Client: How does a binder grip a site where greasy helical side chains lie among charged residues and exposed loop backbone? My target is a putative toxin-antitoxin system toxin component of the PIN family, from Nevskia, and my binder is a nanobody.

Target: MSALYVIDTNVVVSALLTANPDSPPVVILQRMLGGELRYLLSTDLLAEYRSVLLRPRLMRKHGLDETELDELLTEIAANGTHREPQSSPPSPDPNDAHLLALLDCEPRAVLVSGDELTLYAVTPRSRSMTPRELVEHLGANG

Starting nanobody: QVQLQESGGGLVQPGGSLRLSCAASGTTSRLLWLGWYRQAPGKERELVASILLSGNPYYAESVEGRFTISRDNVKNTLYLQMNSLKPEDTAMYYCRDFTTNSWGQGTQVTVSS

This is the structural model for those sequences.
Amino acid sequence: MSALYVIDTNVVVSALLTANPDSPPVVILQRMLGGELRYLLSTDLLAEYRSVLLRPRLMRKHGLDETELDELLTEIAANGTHREPQSSPPSPDPNDAHLLALLDCEPRAVLVSGDELTLYAVTPRSRSMTPRELVEHLGANG
Amino acid sequence: QVQLQESGGGLVQPGGSLRLSCAASGTTSRLLWLGWYRQAPGKERELVASILLSGNPYYAESVEGRFTISRDNVKNTLYLQMNSLKPEDTAMYYCRDFTTNSWGQGTQVTVSS
């Protein structure tokens, strides 16, 4: 079975702020938009992508307006595997509860995050990786 | 399917300038990341410059300060202004849409005295 990923919001944000096409977040988002990556979504995770990317500071940096952003998110949603967890395991940080819920409902899923604190707070390293680690895996499995 | 067509290449003397254009068509999707690559004979294709939909650019070290990437989102066109051209800039120049991993057919730039 090929791996199934949960892409943390910070990866999507980093990709939209980085023009270098070899940057791991850019490679990952390109794979998501191209349908070349298996990733999980929930309503809560997609709503978080939208909420964060609509923050005024970030809108000034990425340059997408709300319509353009919603078109991007529609494409992300179209290429993802959707799950709606019925319950969430306890979380030390309520802002991470939706990530834990996704990981709990799909035991083979692996969290991908550029934030070391999120990686350690949400799941053990056997179920998480950095964006660079994911890109290395994609190159090997090609 | 995105279709990309480059133009503006040619023969120019060292120190000269050229402006490359890349017209994009065949898509209703946003072109989030666009870029120019080049390939000299016997070498690997290399990034020259890229630009986000926002206009935020990225340049290879070898061209920074001499080349300017820009885009016109109304015309759906990517540009590369190349100033202070050197013989080592001689290459086939390709336009790329990173979102769909689509490439143009290339335009030749030759810098020779």

Consultant: It has to cover nonpolar surface without burying polar groups unpartnered. All structures and outcomes here are computed, not measured. Numbering runs sequentially along each chain, with no antibody scheme. Initially, the binder's W33 in CDR1 lies against target A15, V26, L29 and L33, its CDR2 follows target L17 to N20, and its L47 and F98 meet target P21.

Client: The starting design is our reference. Its L53, in CDR2, rests on target L64. How would L53F fare?

Consultant: Likely on par, so the reference stays. The ring keeps target L64 and adds G63 and E68, while the backbone of binder T99 hydrogen-bonds to target Q30. Extra contact need not improve a prediction.

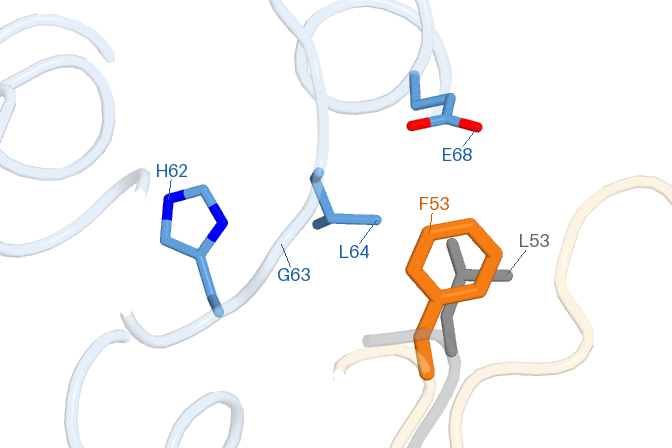
L53F is shown with target H62, G63, L64 and E68, the old side chain gray, the new one orange and the target's residues blue. The close-ups each come from a single predicted structure, whose polar contacts are dashed; the description keeps to bonds found in a majority of the models.

Client: N56 in CDR2 only grazes target L17 and A19. Is N56L an upgrade?

Consultant: Yes, a predicted upgrade, and it becomes the reference. Leucine grazes the same residues, so the contacts don't explain the gain. A nonpolar side chain may simply suit those nonpolar neighbours.

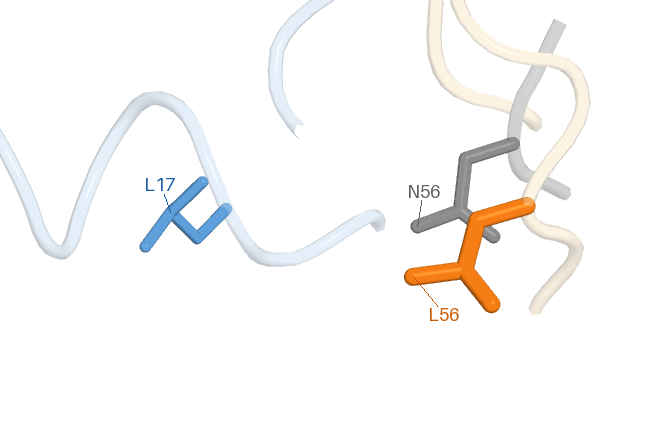
N56L is shown beside target L17.

Client: Would R30K, P57I and Y58N together strengthen binding? In the reference, CDR1's R30 has no stable partner, while in CDR2, P57 brushes target A19 and Y58 lies against A19 and N20.

Consultant: No, binding is predicted to weaken sharply, and the reference stands. No reliable binding arrangement emerges. Losing the ring at 58 could matter, but this step cannot separate the substitutions.

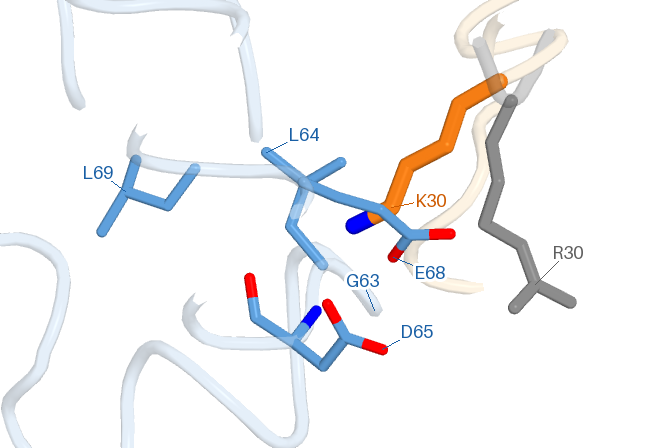
R30K is overlaid on the earlier design's pose, near target G63, L64, D65, E68 and L69.

Client: S50 in CDR2 hydrogen-bonds to the backbone of target A19. How would you classify S50H?

Consultant: As strongly affinity-reducing in the prediction, so serine stays. The variant cannot be placed with confidence. Histidine is probably too large for a spot where a small hydroxyl reaches the target's main chain.

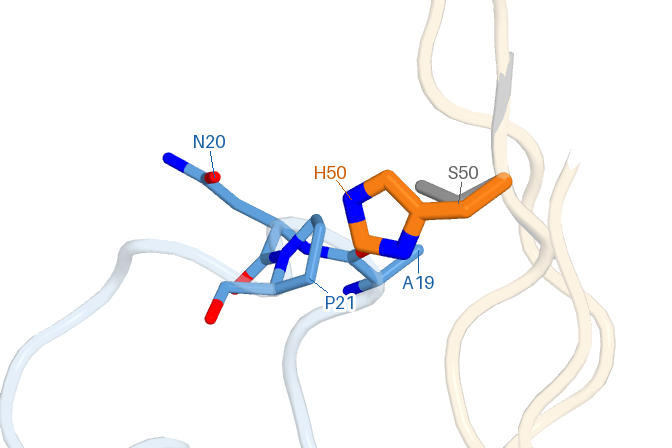
S50H is overlaid on the earlier design's pose, beside target A19, N20 and P21.

Client: What's the effect of S54D, L56N and T100S? Binder S54 skims target K61, H62 and G63, L56 skims L17 and A19, and T100 in CDR3 makes no lasting contact.

Consultant: Very negative, as modelled, and none is kept. There is no trustworthy pose to inspect. This step undoes the helpful N56L, though the other substitutions may also contribute.

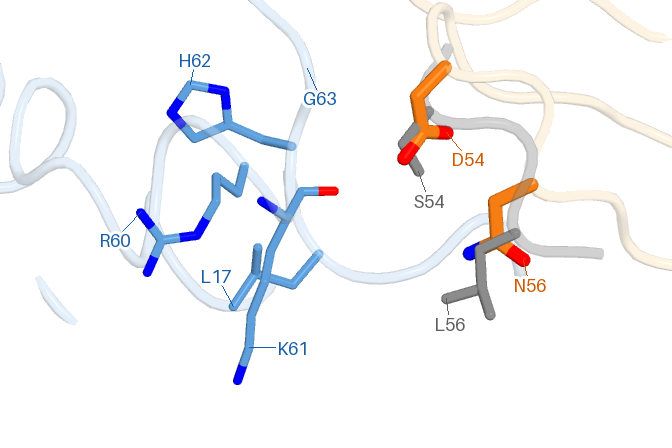
S54D and L56N are shown with target L17, R60, K61, H62 and G63.

Client: How would the binder fare with S50R, L56H and Y58S? These replace the serine bonded to target A19, the leucine near L17 and A19, and the ring on A19 and N20.

Consultant: Likely far worse than the reference, which stays. Its placement is uncertain. Crowding at 50 would fit the histidine result, but no single substitution can be blamed.

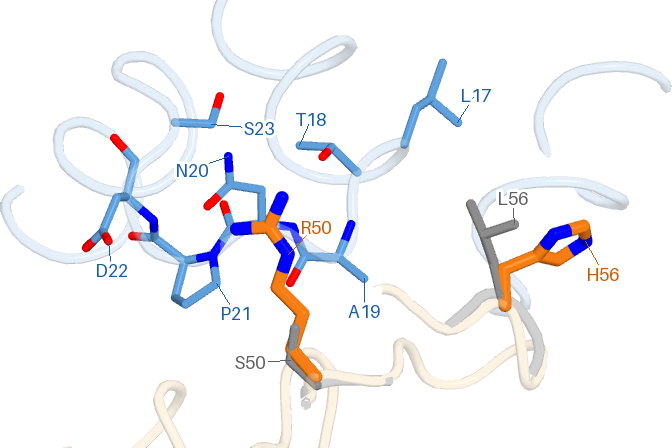
S50R and L56H are overlaid on the earlier design's pose, along target L17 to S23.

Client: I51 in CDR2 has only a glancing contact with target A19. Is I51W an upgrade?

Consultant: No, it's a large predicted downgrade and is dropped. No dependable pose results, and so faint a contact explains little. Tryptophan might disturb the nanobody's own packing beneath CDR2.

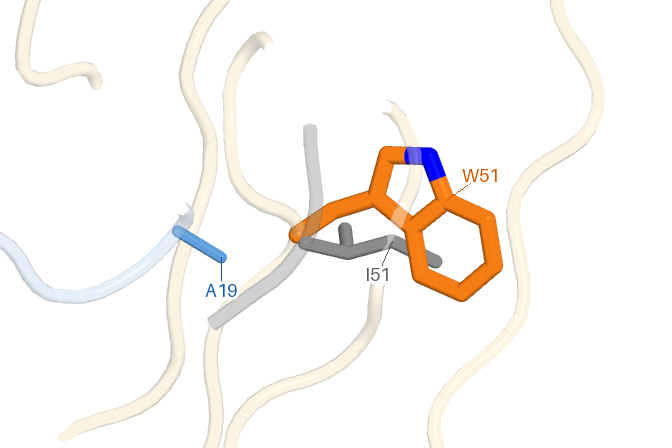
I51W is overlaid on the earlier design's pose, near target A19.

Client: If S50Y replaced the serine that bonds to target A19's backbone, would binding get stronger?

Consultant: No, it is expected to weaken greatly, so S50 remains. The complex is again poorly defined. Tyrosine has a hydroxyl too, but presumably holds it too far out, on a ring that doesn't fit.

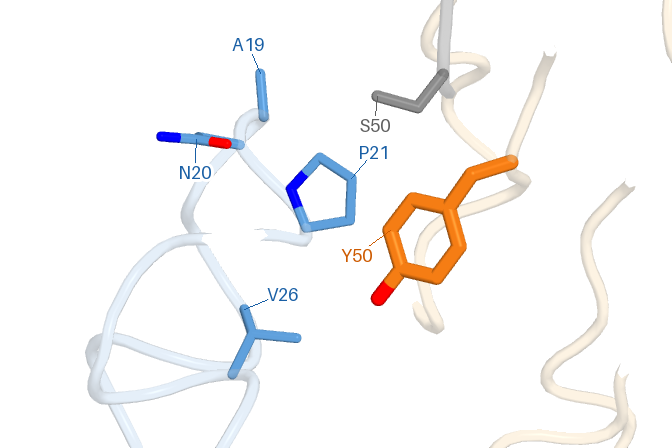
S50Y is shown with target A19, N20, P21 and V26.

Client: L52 in CDR2 sits against target L17, T18 and A19. How does L52F classify?

Consultant: Strongly affinity-reducing, by prediction, and it isn't carried forward. Phenylalanine meets target L16 and L64 instead, while binder S54 settles on target G63 and L56 on A19. The ring seems to shift CDR2 into a poorer fit.

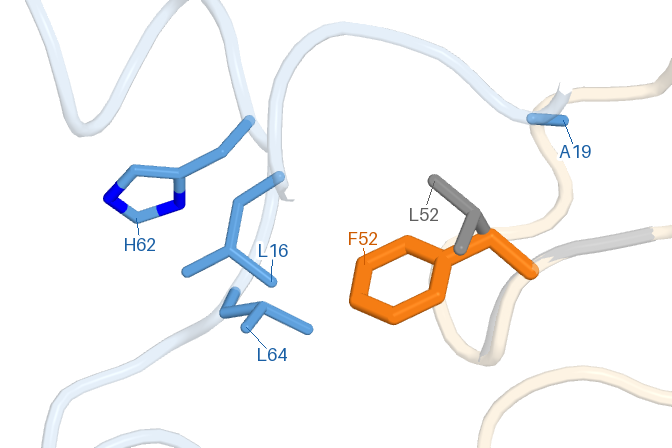
L52F is shown with target L16, A19, H62 and L64, the old binder overlaid on the new pose.

Client: What's the effect of S29F, P57I and Y58R? CDR1's S29 just reaches target E71, P57 brushes A19, and Y58 covers A19 and N20.

Consultant: The computed effect is heavily negative, leaving the reference unchanged. No convincing pose appears. As in the earlier step with P57I, Y58 is replaced too, so their effects remain entangled.

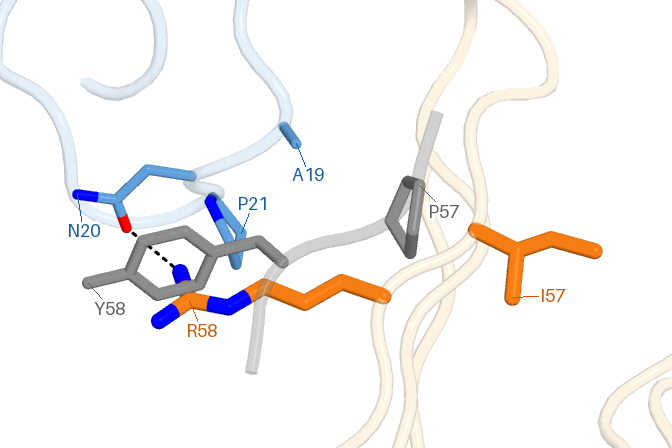
Y58R and P57I are shown with target A19, N20 and P21.

Client: How would Y58W alone fare, changing the ring that covers target A19 and N20?

Consultant: Likely far worse than the reference, so tyrosine stays. The binder finds no clear seat. Being aromatic is apparently not enough, and the larger indole may fit this loop badly.

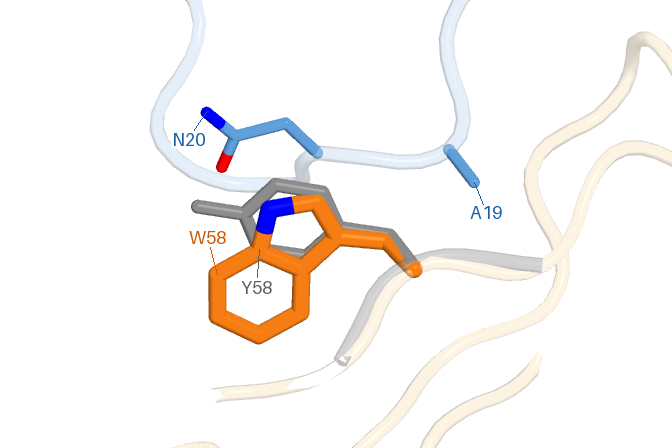
Y58W is overlaid on the earlier design's pose, beside target A19 and N20.

Client: F98 in CDR3 contacts target P21, V26 and Q30. Is F98L an upgrade?

Consultant: Yes, it's a predicted upgrade and the new reference. Leucine gives up V26 but keeps P21 and Q30, and the backbones of binder L98 and T99 hydrogen-bond to target Q30. A smaller side chain may let CDR3 settle closer, although the T99 bond also appears with L53F, without benefit.

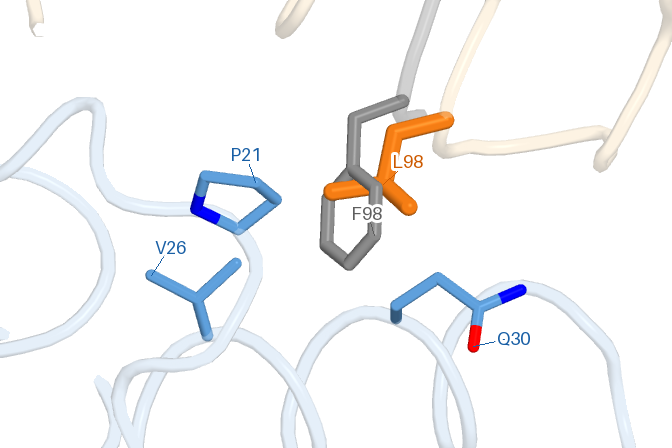
F98L is shown with target P21, V26 and Q30.

Client: Binder L52 now rests on target T18 and A19. Would L52N strengthen binding?

Consultant: Yes, modelled binding gets stronger, and this becomes the reference. Asparagine keeps A19 and hydrogen-bonds to target L16's backbone. Binder W33 gains contact with target A15 and bonds to the backbones of A15 and T18, while leaving Q30 and L33; binder L56 loses target T18. A compact amide probably suits this exposed main chain better than leucine or phenylalanine, whose side chains cannot pair with it.

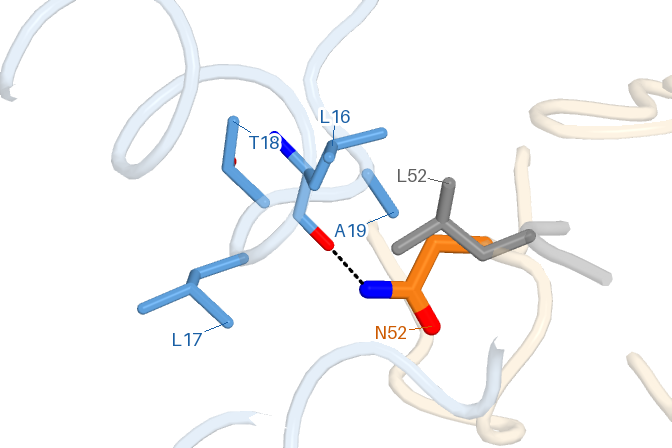
L52N is shown with target L16, L17, T18 and A19.

Client: Binder Y58 now spans target A19, N20 and P21. How would you classify Y58F?

Consultant: Neutral for predicted affinity, so the reference keeps tyrosine. Phenylalanine touches the same residues, suggesting that the ring does the work and the hydroxyl is dispensable.

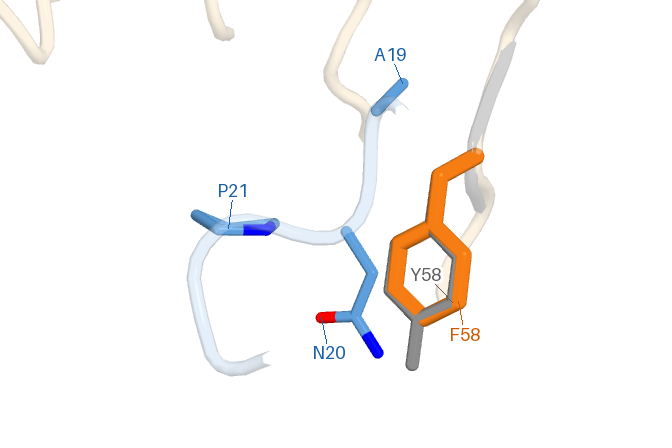
Y58F is shown with target A19, N20 and P21.

Client: What's the effect of L53R, P57G and L98H? Binder L53 lies on target G63 and L64, P57 grazes A19, and L98 now rests on P21.

Consultant: Positive, as predicted, and all are kept. R53 retains target L64 and forms a salt bridge with E68, G57 still grazes A19, and H98 touches P21 while hydrogen-bonding to its backbone. Binder L32, W33 and S50 gain contact with target L64, Q30 and P21 respectively, though W33 loses its bond to T18. Adding polar partners while preserving packing could explain the gain, but no substitution can be credited alone.

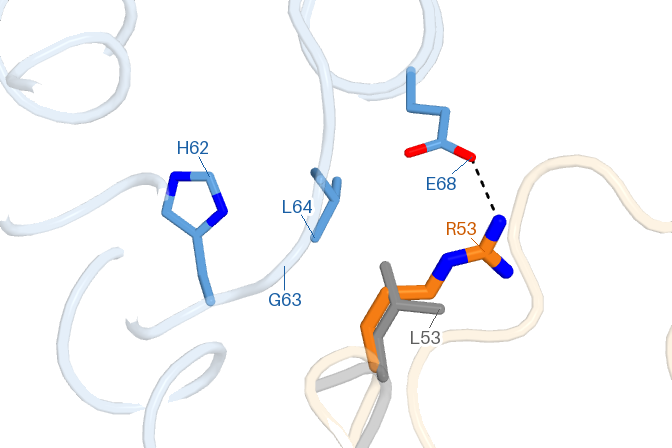
L53R is shown with target H62, G63, L64 and E68.

Client: Which design comes out best overall?

Consultant: That one, predicted to bind far better than the start, with a confidently modelled interface. Relative to the start, it carries L52N, L53R, N56L, P57G and F98H.

Final nanobody: QVQLQESGGGLVQPGGSLRLSCAASGTTSRLLWLGWYRQAPGKERELVASINRSGLGYYAESVEGRFTISRDNVKNTLYLQMNSLKPEDTAMYYCRDHTTNSWGQGTQVTVSS

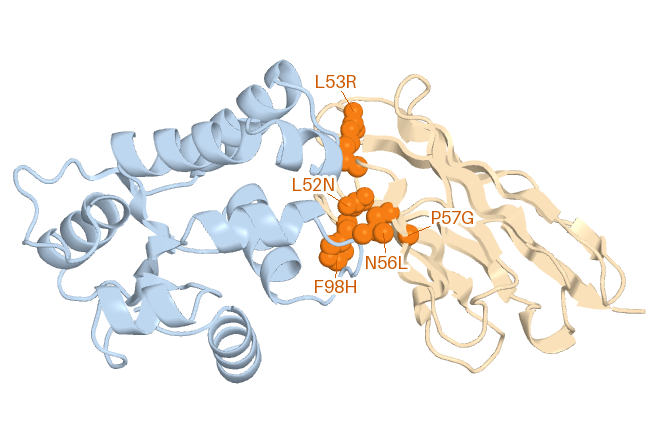
The whole final complex is shown with the target pale blue, the binder pale orange and the side chains that differ from the start as orange spheres.

Client: So what does this target want from a binder?

Consultant: The predictions favor compact polar side chains that pair with its backbone: binder S50 with target A19, and N52 with L16. Around them, they favor tyrosine or phenylalanine at 58 over target A19 to P21, leucine over asparagine at 56, and leucine over phenylalanine at 98. Histidine at 98 and arginine at 53, facing target E68, are supported only as a set with G57.

Binder W33 lies on the nonpolar patch of target A15, V26 and L29, though no step varies it. Binder S54 bonds to target K61's backbone and R30 pairs with target E75, but neither is tested alone.

Above all, the predictions disfavor extra bulk in CDR2: histidine or tyrosine at 50, phenylalanine at 52, and tryptophan at 51 or 58.